# Editing an antibody Fv against a Massilia Rap1a-domain protein

The target is a Rap1a immunity protein domain-containing protein from Massilia.

Target sequence: MTGEQFVRDMVAMPKNDLASLRRERAMGYMDGLLDGTVGVRWCPNGQPVAHELSYEAAEQMKRLPPHQLTGSAAELALSMVSKIYPCPTPGSKP

Starting Fv, numbered sequentially along each chain: VH: EVQLQQSGPELVKPGASVKMSCKASGYISSRDEMHWNKQSHGKSLEWIGYISLDGRNIGYNHKFKGKATLTVDKSSSTAYMDVRTLTSEDSAVYYCGRGYFGMMTYWGQGTTLTVSS VL: DVLMTQTPLSLPVSLGDQASISCRSSQTLLTPFGLQRLEWYLQKPGQSPKLLIYKGSDRASGVPDRFSGSGSGTDFTLKISRVEAEDLGVYYCFQTNQIPFTFGGGTKLEIK

Backbone model:
């Protein structure tokens, strides 16, 4: 899924069945990505993680220059989530 | 078109319980949220909690924890709120709102609860 | 809990006037992603609330551009550039940054 598709499907309030299905697909894409990378690419470290993380990532992607959105939504999202919830390095603060 | 149909008005005695419903029509994402709000006569809105329509995420206002219980029937797209140990302070209009991280774009018509001896 | 304080409580206006409603939160509504978790609702007499503004400044679908939201962090403003009769009712701010989510006390917009 491209960044453009992900932003389009997640940010707009769904007004019909097709829009709702596209959003559910985009949410599932992000759920699978985050489940598969937690503890490795991003680390909540006991901090609360909002269930709306996928939506927050999409809104942040919307602010990027359009040429950056032609790439993978997965890589854009992980880049953003890992900055907010970095995995600790050995000997760093919790 | 999405619509939310709430159950009808309730007149109940103190100490009883009531179970209200909010049925969503149209296509519904299982990850959408059903929020519940209380509005006592002449007062502001108060958020009670939410439940996702897949039933996997629930959040309560601590003031209502133990007082209100949120459930959902996935097959009928119907959210329920059970309010127990009723007192006159529970008399209010209760709204369901279908939202996405609180952005409640669709609201039910409200259920009026009157608790009277 | 996040306390939401609205001012004024009542705002009498003439049709065509500009109106301004303030909402202040006891804690920041800025998410780690830099979004404002602040919404504005209008409840017209005898009706359910209706979403006007989300993320502090984004208009919901079908909301006229005479409505604008602004502010950040703890201080937010809803402006109506030219009040129409259909705008009358009670305005609520609502935060979704921290459970429990909380409404402001409301601002009644009414004709003078």
């Amino acid at each position: 899924m491209t960044g453009e598709q992900f932003v389009r499907d997640m940010v707009a309030m769904p007004k019909n069945d097709l829009a709702s299905l596209r959003r559910e697909r985009a949410m599932g894409y992000m759920d699978g990505l985050l489940d598969g990378t937690v503890g490795v690419r991003w680390c909540p470290n006991g901090q609360p993680v909002a269930h709306e993380l996928s939506y927050e990532a999409a809104e942040q992607m919307k602010r990027l220059p359009p040429h950056q959105l032609t790439g993978s939504a997965a890589e854009l999202a992980l880049s953003m989530v890992s900055k907010i919830y970095p995995c600790p390095t050995p000997g760093s603060k919790p | 078109e999405v619509q939310l149909q709430q159950s009808g008005p309730e007149l109940v005695k103190p100490g009883a319980s009531v179970k209200m419903s909010c049925k969503a029509s149209g296509y519904i994402s299982s990850r959408d949220e059903m929020h519940w709000n209380k509005q006592s006569h002449g007062k502001s809105l108060e958020w009670i909690g939410y439940i996702s329509l897949d039933g996997r995420n629930i959040g309560y206002n601590h003031k209502f924890k133990g007082k209100a219980t949120l459930t959902v029937d996935k097959s009928s797209s119907t959210a329920y709120m059970d309010v127990r140990t009723l007192t006159s302070e529970d008399s209010a209009v209760y709204y369901c709102g279908r939202g996405y991280f609180g952005m409640m774009t669709y609201w039910g018509q409200g259920t009026t609860l009157t608790v009277s001896s | 809990d996040v306390l939401m304080t609205q001012t004024p409580l009542s705002l009498p206006v003439s049709l065509g006037d500009q109106a301004s409603i303030s909402c202040r939160s006891s804690q920041t509504l800025l998410t780690p992603f830099g979004l404002q978790r602040l919404e504005w609702y209008l409840q017209k007499p005898g009706q359910s609330p209706k979403l006007l503004i989300y993320k502090g400044s984004d208009r919901a679908s079908g909301v006229p551009d005479r409505f604008s939201g602004s502010g950040s962090g703890t201080d937010f403003t809803l402006k109506i550039s030219r009040v129409e009769a259909e705008d009358l009712g009670v305005y609520y701010c609502f935060q979704t940054n921290q459970i429990p989510f909380t409404f402001g006390g409301g601002t009644k917009l009414e004709i003078k």

Every structure and binding effect described here is computed rather than measured.

## VH S29T and VH Y100F

Q: How does the VH S29T, VH Y100F variant stack up against the starting design?

A: Ahead of it in predicted binding, so both edits carry forward. In CDR-H1, Ser29 hydrogen-bonded to target Glu24, whereas Thr29 rests against that residue and Ser20. In CDR-H3, Phe100 keeps the tyrosine's contacts with target Arg23, Met27 and Tyr55 and adds Glu52. Both edits favor nonpolar contact, but neither can be credited separately.

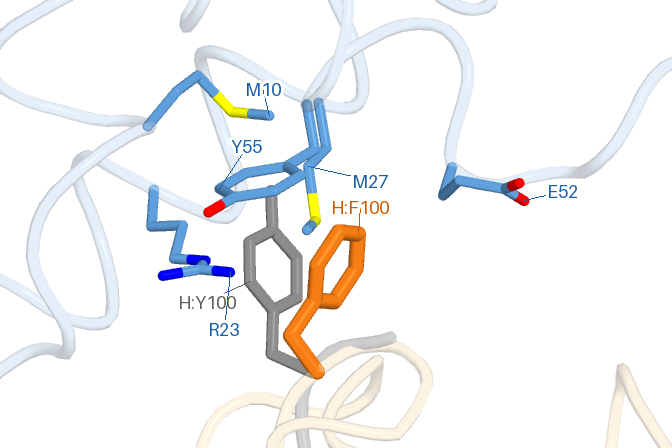
VH Y100F beside target Arg23, Met27, Glu52 and Tyr55, with the old side chain gray, the new one orange and target residues blue. Each close-up shows one of several predicted models, with close polar atoms joined by dashes; a bond that most other predictions lack is treated as absent in the text.

## VL F33N

Q: Does VL F33N make a better or a worse binder?

A: A far worse one, by prediction. Phe33 in CDR-L1 lies against target Leu53, Glu56, Ala57, Gln60 and Ile84, a partly hydrophobic helical surface. With asparagine, the complex cannot be modelled reliably. A polar amide may be costly to bury here.

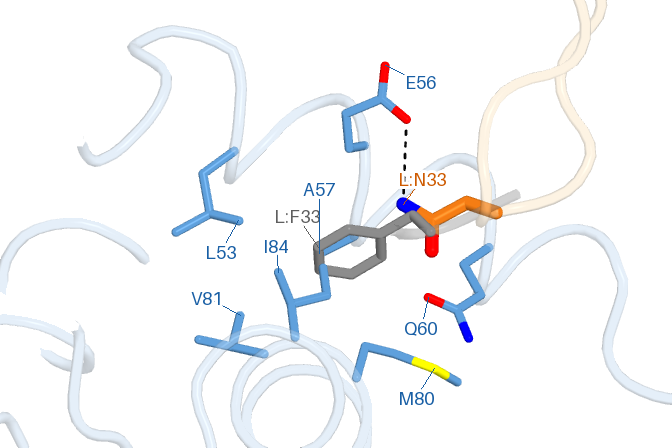
VL F33N with target Leu53, Glu56, Ala57, Gln60 and Ile84.

## VL F33Y

Q: If the current lead acquires VL F33Y, which way does modelled binding move?

A: Steeply downward. Tyrosine adds only a hydroxyl to the ring that touches target Leu53 and Ile84, yet no dependable binding arrangement emerges. That hydroxyl may lack room or a hydrogen-bond partner.

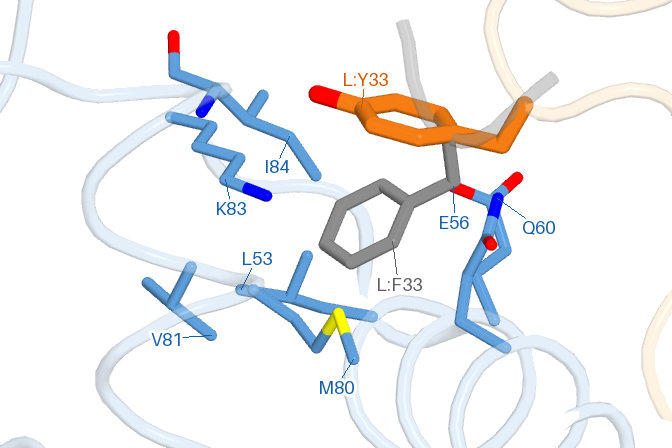
VL F33Y with target Leu53, Met80, Val81 and Ile84.

## VH G102S

Q: True or false: VH G102S boosts predicted affinity.

A: True, and this variant becomes the current lead. Gly102 in CDR-H3 had no consistent contact with the target. Serine hydrogen-bonds to the target's loop residue Glu52 through both backbone and side chain. A hydroxyl suits a carboxylate, and these bonds probably outweigh the contact that neighboring VH Phe101 loses with target His51.

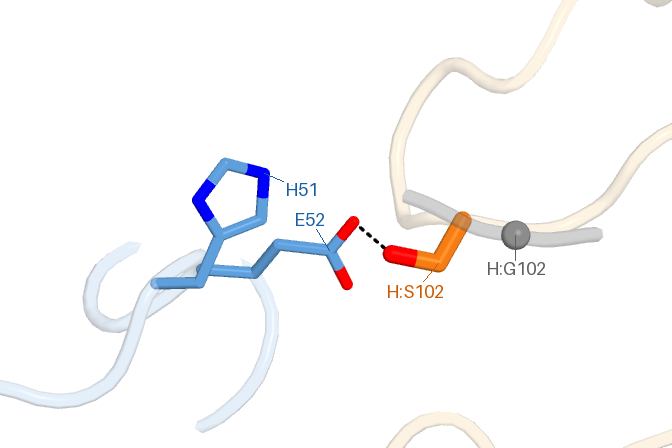
VH G102S with target His51 and Glu52.

## VH F101M and VL F33V

Q: How does a variant with VH F101M and VL F33V compare with the current lead?

A: It falls behind in predicted binding. VH Met101 still touches target Glu52 and Tyr55, but loses Met10, Met27 and the backbone hydrogen bond to Glu52. VL Val33 keeps target Glu56 and Ile84 and gains a backbone hydrogen bond to Gln60, while leaving Leu53, Ala57, Met80 and Val81. Either edit, or the combination, could be responsible.

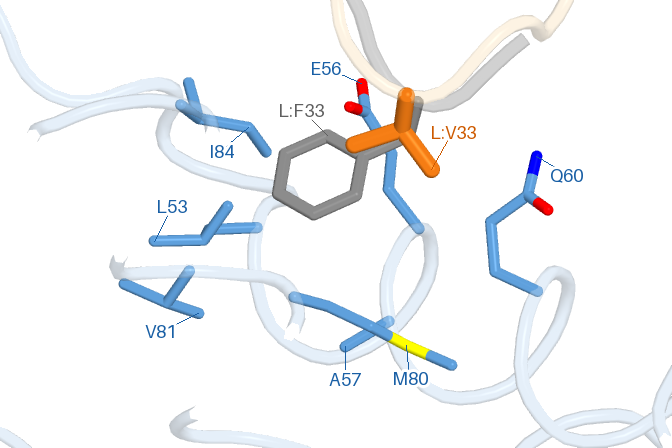
VL F33V with target Leu53, Glu56, Gln60, Met80 and Ile84.

## VH S102T and VL F33G

Q: Do VH S102T and VL F33G together make the binder better or worse?

A: Neither; predicted binding stays comparable, and the current lead stands. VH Thr102 preserves the hydrogen bonds to target Glu52 and also presses against it. VL Gly33 gives up the hydrophobic patch and only grazes target Glu56, Gln60 and Arg63. The ring may be dispensable, or threonine may offset its loss.

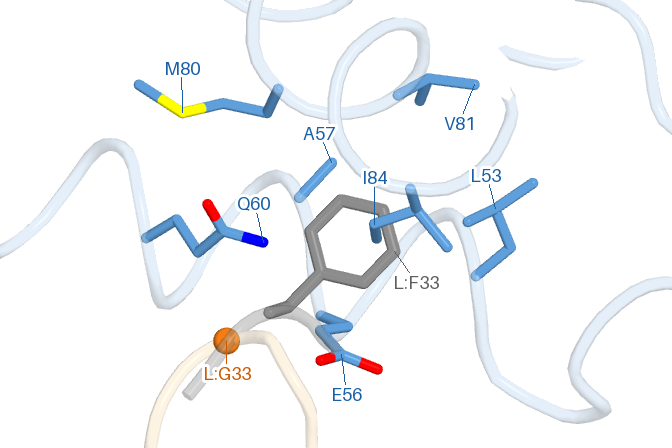
VL F33G with target Leu53, Glu56, Gln60, Met80 and Ile84.

## VH R31Y

Q: Where does predicted binding go if the current lead takes on VH R31Y?

A: Essentially nowhere, so the edit is not kept. Arg31 in CDR-H1 touches target Met27 and forms a salt bridge with Asp31. Tyrosine instead lies along target Glu24, Met27 and Asp31, and its broad ring plausibly makes up for the lost charge pair.

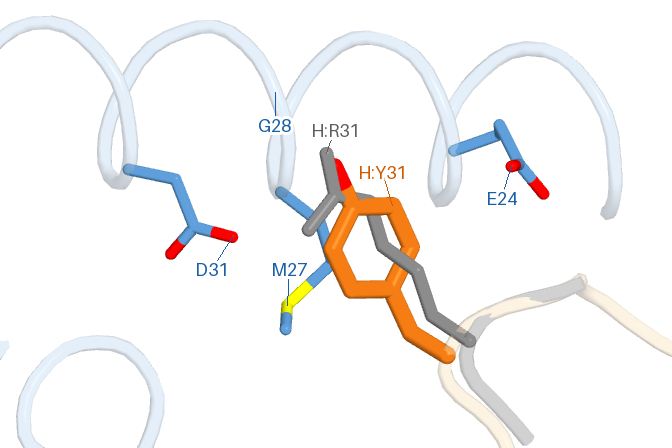
VH R31Y with target Glu24, Met27 and Asp31.

## VH T29M and VL F33R

Q: True or false: combining VH T29M with VL F33R raises predicted affinity.

A: False; it drops sharply. VH Thr29 sat against target Ser20 and Glu24, and VL Phe33 against the patch around Leu53 and Ile84, but the variant has no trustworthy modelled complex. Arginine's charge plausibly clashes with that hydrophobic patch, although the longer methionine may contribute too.

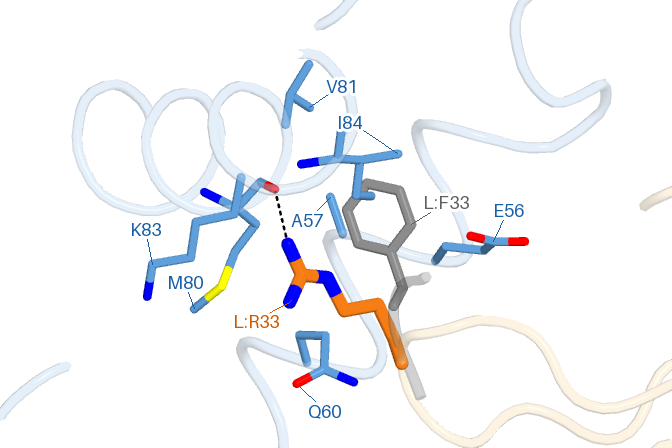
VL F33R with target Glu56, Met80, Val81 and Ile84.

## VH Y27E and VH G99R

Q: How does the VH Y27E, VH G99R variant measure up to the current lead?

A: It trails in predicted binding. Tyr27 in CDR-H1 covers the target from Pro14 to Asp17 and hydrogen-bonds to the Lys15 backbone. Glutamate loses that bond and the Pro14 contact, and although it bonds to target Ser20, it puts negative charge near Asp17. VH position 99 makes no lasting target contact as either residue. Y27E is the more visible suspect, but G99R could disturb CDR-H3.

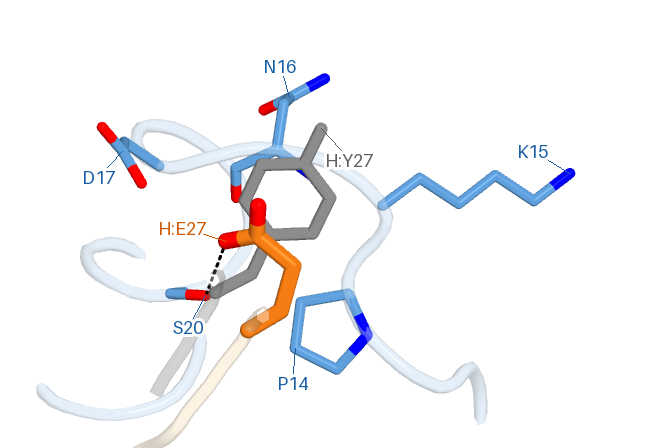
VH Y27E with target Pro14, Lys15, Asn16, Asp17 and Ser20.

## VL F33L

Q: Is the binder better or worse with VL F33L?

A: Neither, in the modelling, and phenylalanine stays. Leucine retains target Glu56, Met80 and Ile84 and adds a backbone hydrogen bond to Gln60, while losing Leu53, Ala57 and Val81. A nonpolar side chain evidently need not be aromatic to serve here.

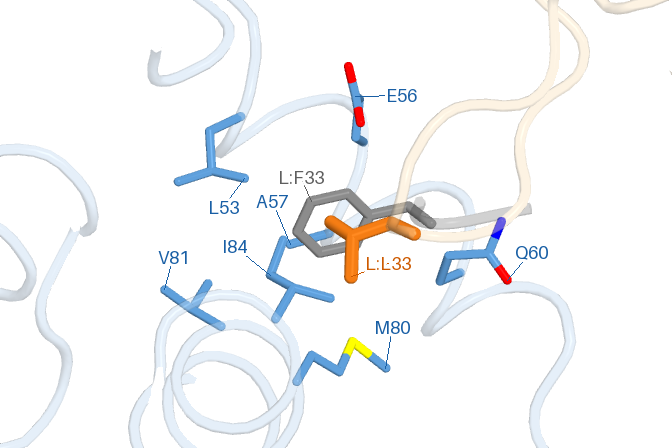
VL F33L with target Glu56, Gln60, Met80 and Ile84.

## VL L35D

Q: Suppose the current lead gains VL L35D: which way does predicted binding shift?

A: Downward. Leu35 in CDR-L1 rests on target Glu56 and Glu59. Aspartate gains a salt bridge with target Arg63 and a hydrogen bond to Gln60, but sits near the like charge of Glu56, with which VL Thr31 loses its hydrogen bond. Repulsion and lost packing probably outweigh the gains.

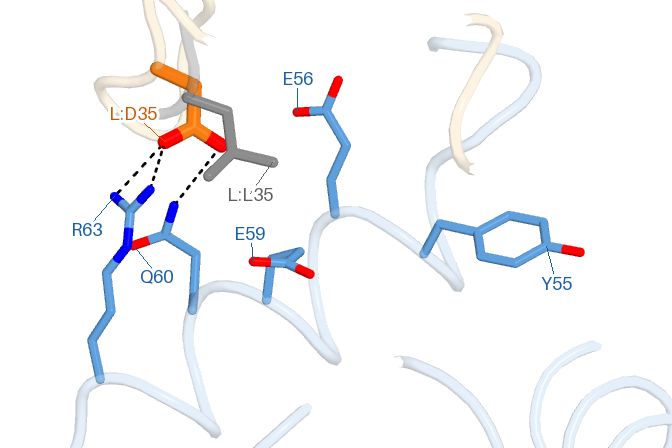
VL L35D with target Glu56, Glu59, Gln60 and Arg63.

## VH T105I

Q: True or false: VH T105I improves predicted affinity.

A: False; it stays level, and the edit is left out. Threonine and isoleucine at this CDR-H3 position both touch target Met13. Extra hydrophobicity reaches no new partner, which may explain the flat result.

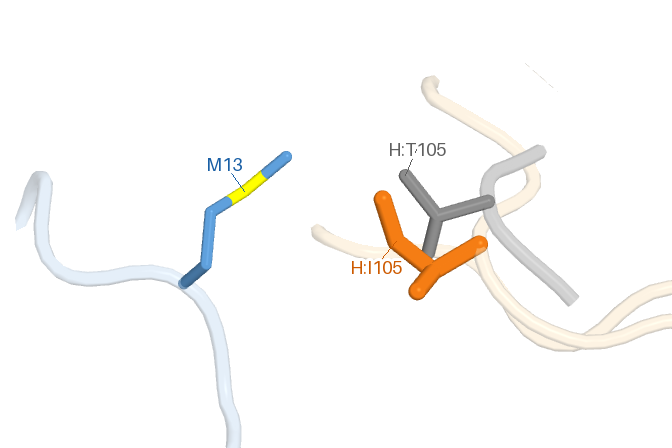
VH T105I with target Met13.

## VH F101A

Q: How does the VH F101A variant fare against the current lead?

A: It moves ahead in predicted binding and becomes the current lead. Alanine keeps target Glu52 and Tyr55 but loses Met10, Met27 and the backbone hydrogen bond to Glu52; VL Arg37 also loses its Glu52 salt bridge. Meanwhile, VH Phe100 gains target Pro14, VH Ser102 nestles against Glu52, and VL Ile99 reaches His51. Residue 101's own contacts do not explain the gain, but less bulk may let its neighbors settle.

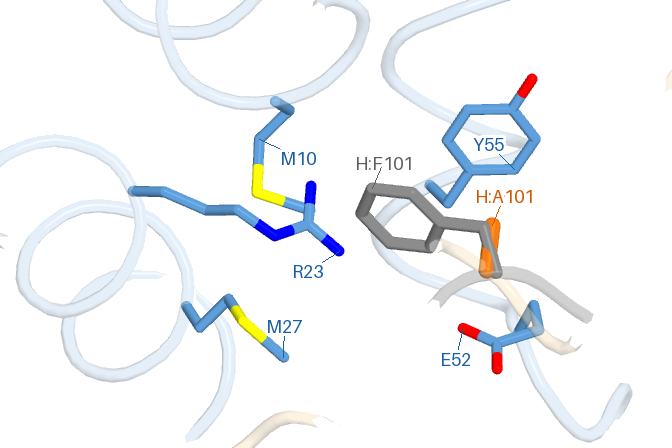
VH F101A with target Met10, Met27, Glu52 and Tyr55.

## VH N57Y and VL F33L

Q: Do VH N57Y and VL F33L yield a better or a worse binder?

A: A worse one, as computed. Tyr57 in CDR-H2 reaches target His51, where asparagine had no regular contact. VL Leu33 trades target Leu53 and Ala57 for Met80 and a backbone bond to Gln60. VH Phe100 also shifts from target Val11, Ala12 and Met13 toward Met10 and Met27. F33L alone was neutral, which casts suspicion on N57Y, though that comparison used an earlier lead.

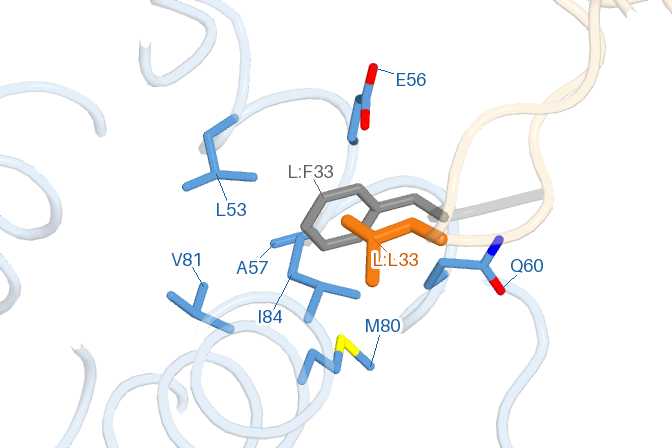
VL F33L with target Leu53, Ala57, Gln60, Met80 and Ile84.

## VH R31Y and VL G34E

Q: If the current lead picks up VH R31Y and VL G34E, where does modelled binding head?

A: It stays flat, and neither edit is kept. VH Tyr31 again swaps the salt bridge with target Asp31 for ring contact. VL Glu34 keeps glycine's backbone hydrogen bond to target Arg63 and adds a salt bridge to it. Lost contacts elsewhere, including VL Ile99 with target His51, may cancel any benefit.

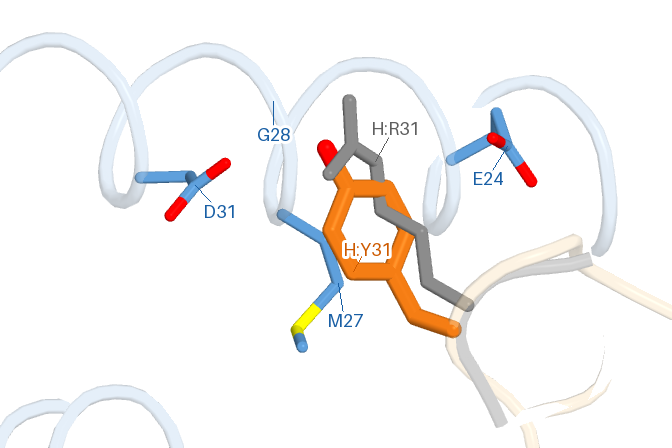
VH R31Y with target Glu24, Met27 and Asp31.

## The final design

The best design overall carries VH S29T, Y100F, F101A and G102S, with VL unchanged. Its interface is modelled with confidence, and it is predicted to bind far better than the start.

Final sequence: VH: EVQLQQSGPELVKPGASVKMSCKASGYITSRDEMHWNKQSHGKSLEWIGYISLDGRNIGYNHKFKGKATLTVDKSSSTAYMDVRTLTSEDSAVYYCGRGFASMMTYWGQGTTLTVSS VL: DVLMTQTPLSLPVSLGDQASISCRSSQTLLTPFGLQRLEWYLQKPGQSPKLLIYKGSDRASGVPDRFSGSGSGTDFTLKISRVEAEDLGVYYCFQTNQIPFTFGGGTKLEIK

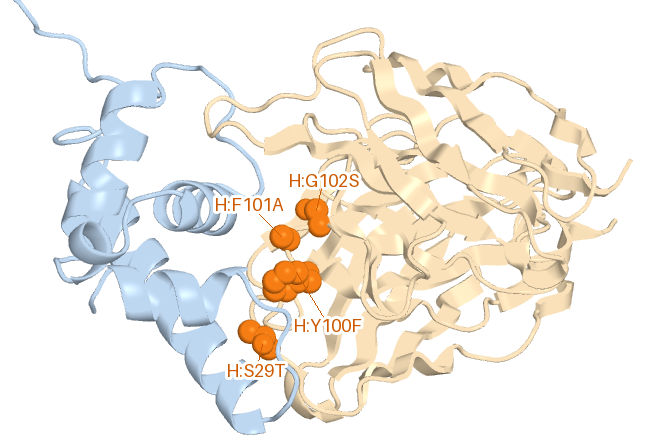
The final complex, with the target pale blue, the binder pale orange and side chains that differ from the start as orange spheres.

## What this target wants

In CDR-H3, the predictions favor alanine at VH 101 and a small hydroxyl side chain at VH 102 to hydrogen-bond with target Glu52. Beside them, VH Phe100 spans target Val11 to Pro14, Arg23 and Tyr55, though it improved the design only in company with VH Thr29.

In CDR-H1, they favor keeping Tyr27 along target Pro14 to Asp17, while VH 31 accepts arginine or tyrosine. VH Ser30, Asp32 and Glu33 make polar contacts with target Glu24, Arg23 and His51 respectively, but were never varied.

On VL, they favor phenylalanine at 33 against the target's Ile84 patch, with leucine comparable as a lone edit, and leucine at 35. The acidic target residues Glu56 and Glu59 are met by VL Thr31, Arg37 and Lys55, also never varied.

The predictions argue most strongly against asparagine or tyrosine at VL 33, and probably arginine too. They also disfavor acidic side chains near target Glu56 and, less certainly, Asp17. A new salt bridge to target Arg63 brought no predicted gain in either variant that formed one.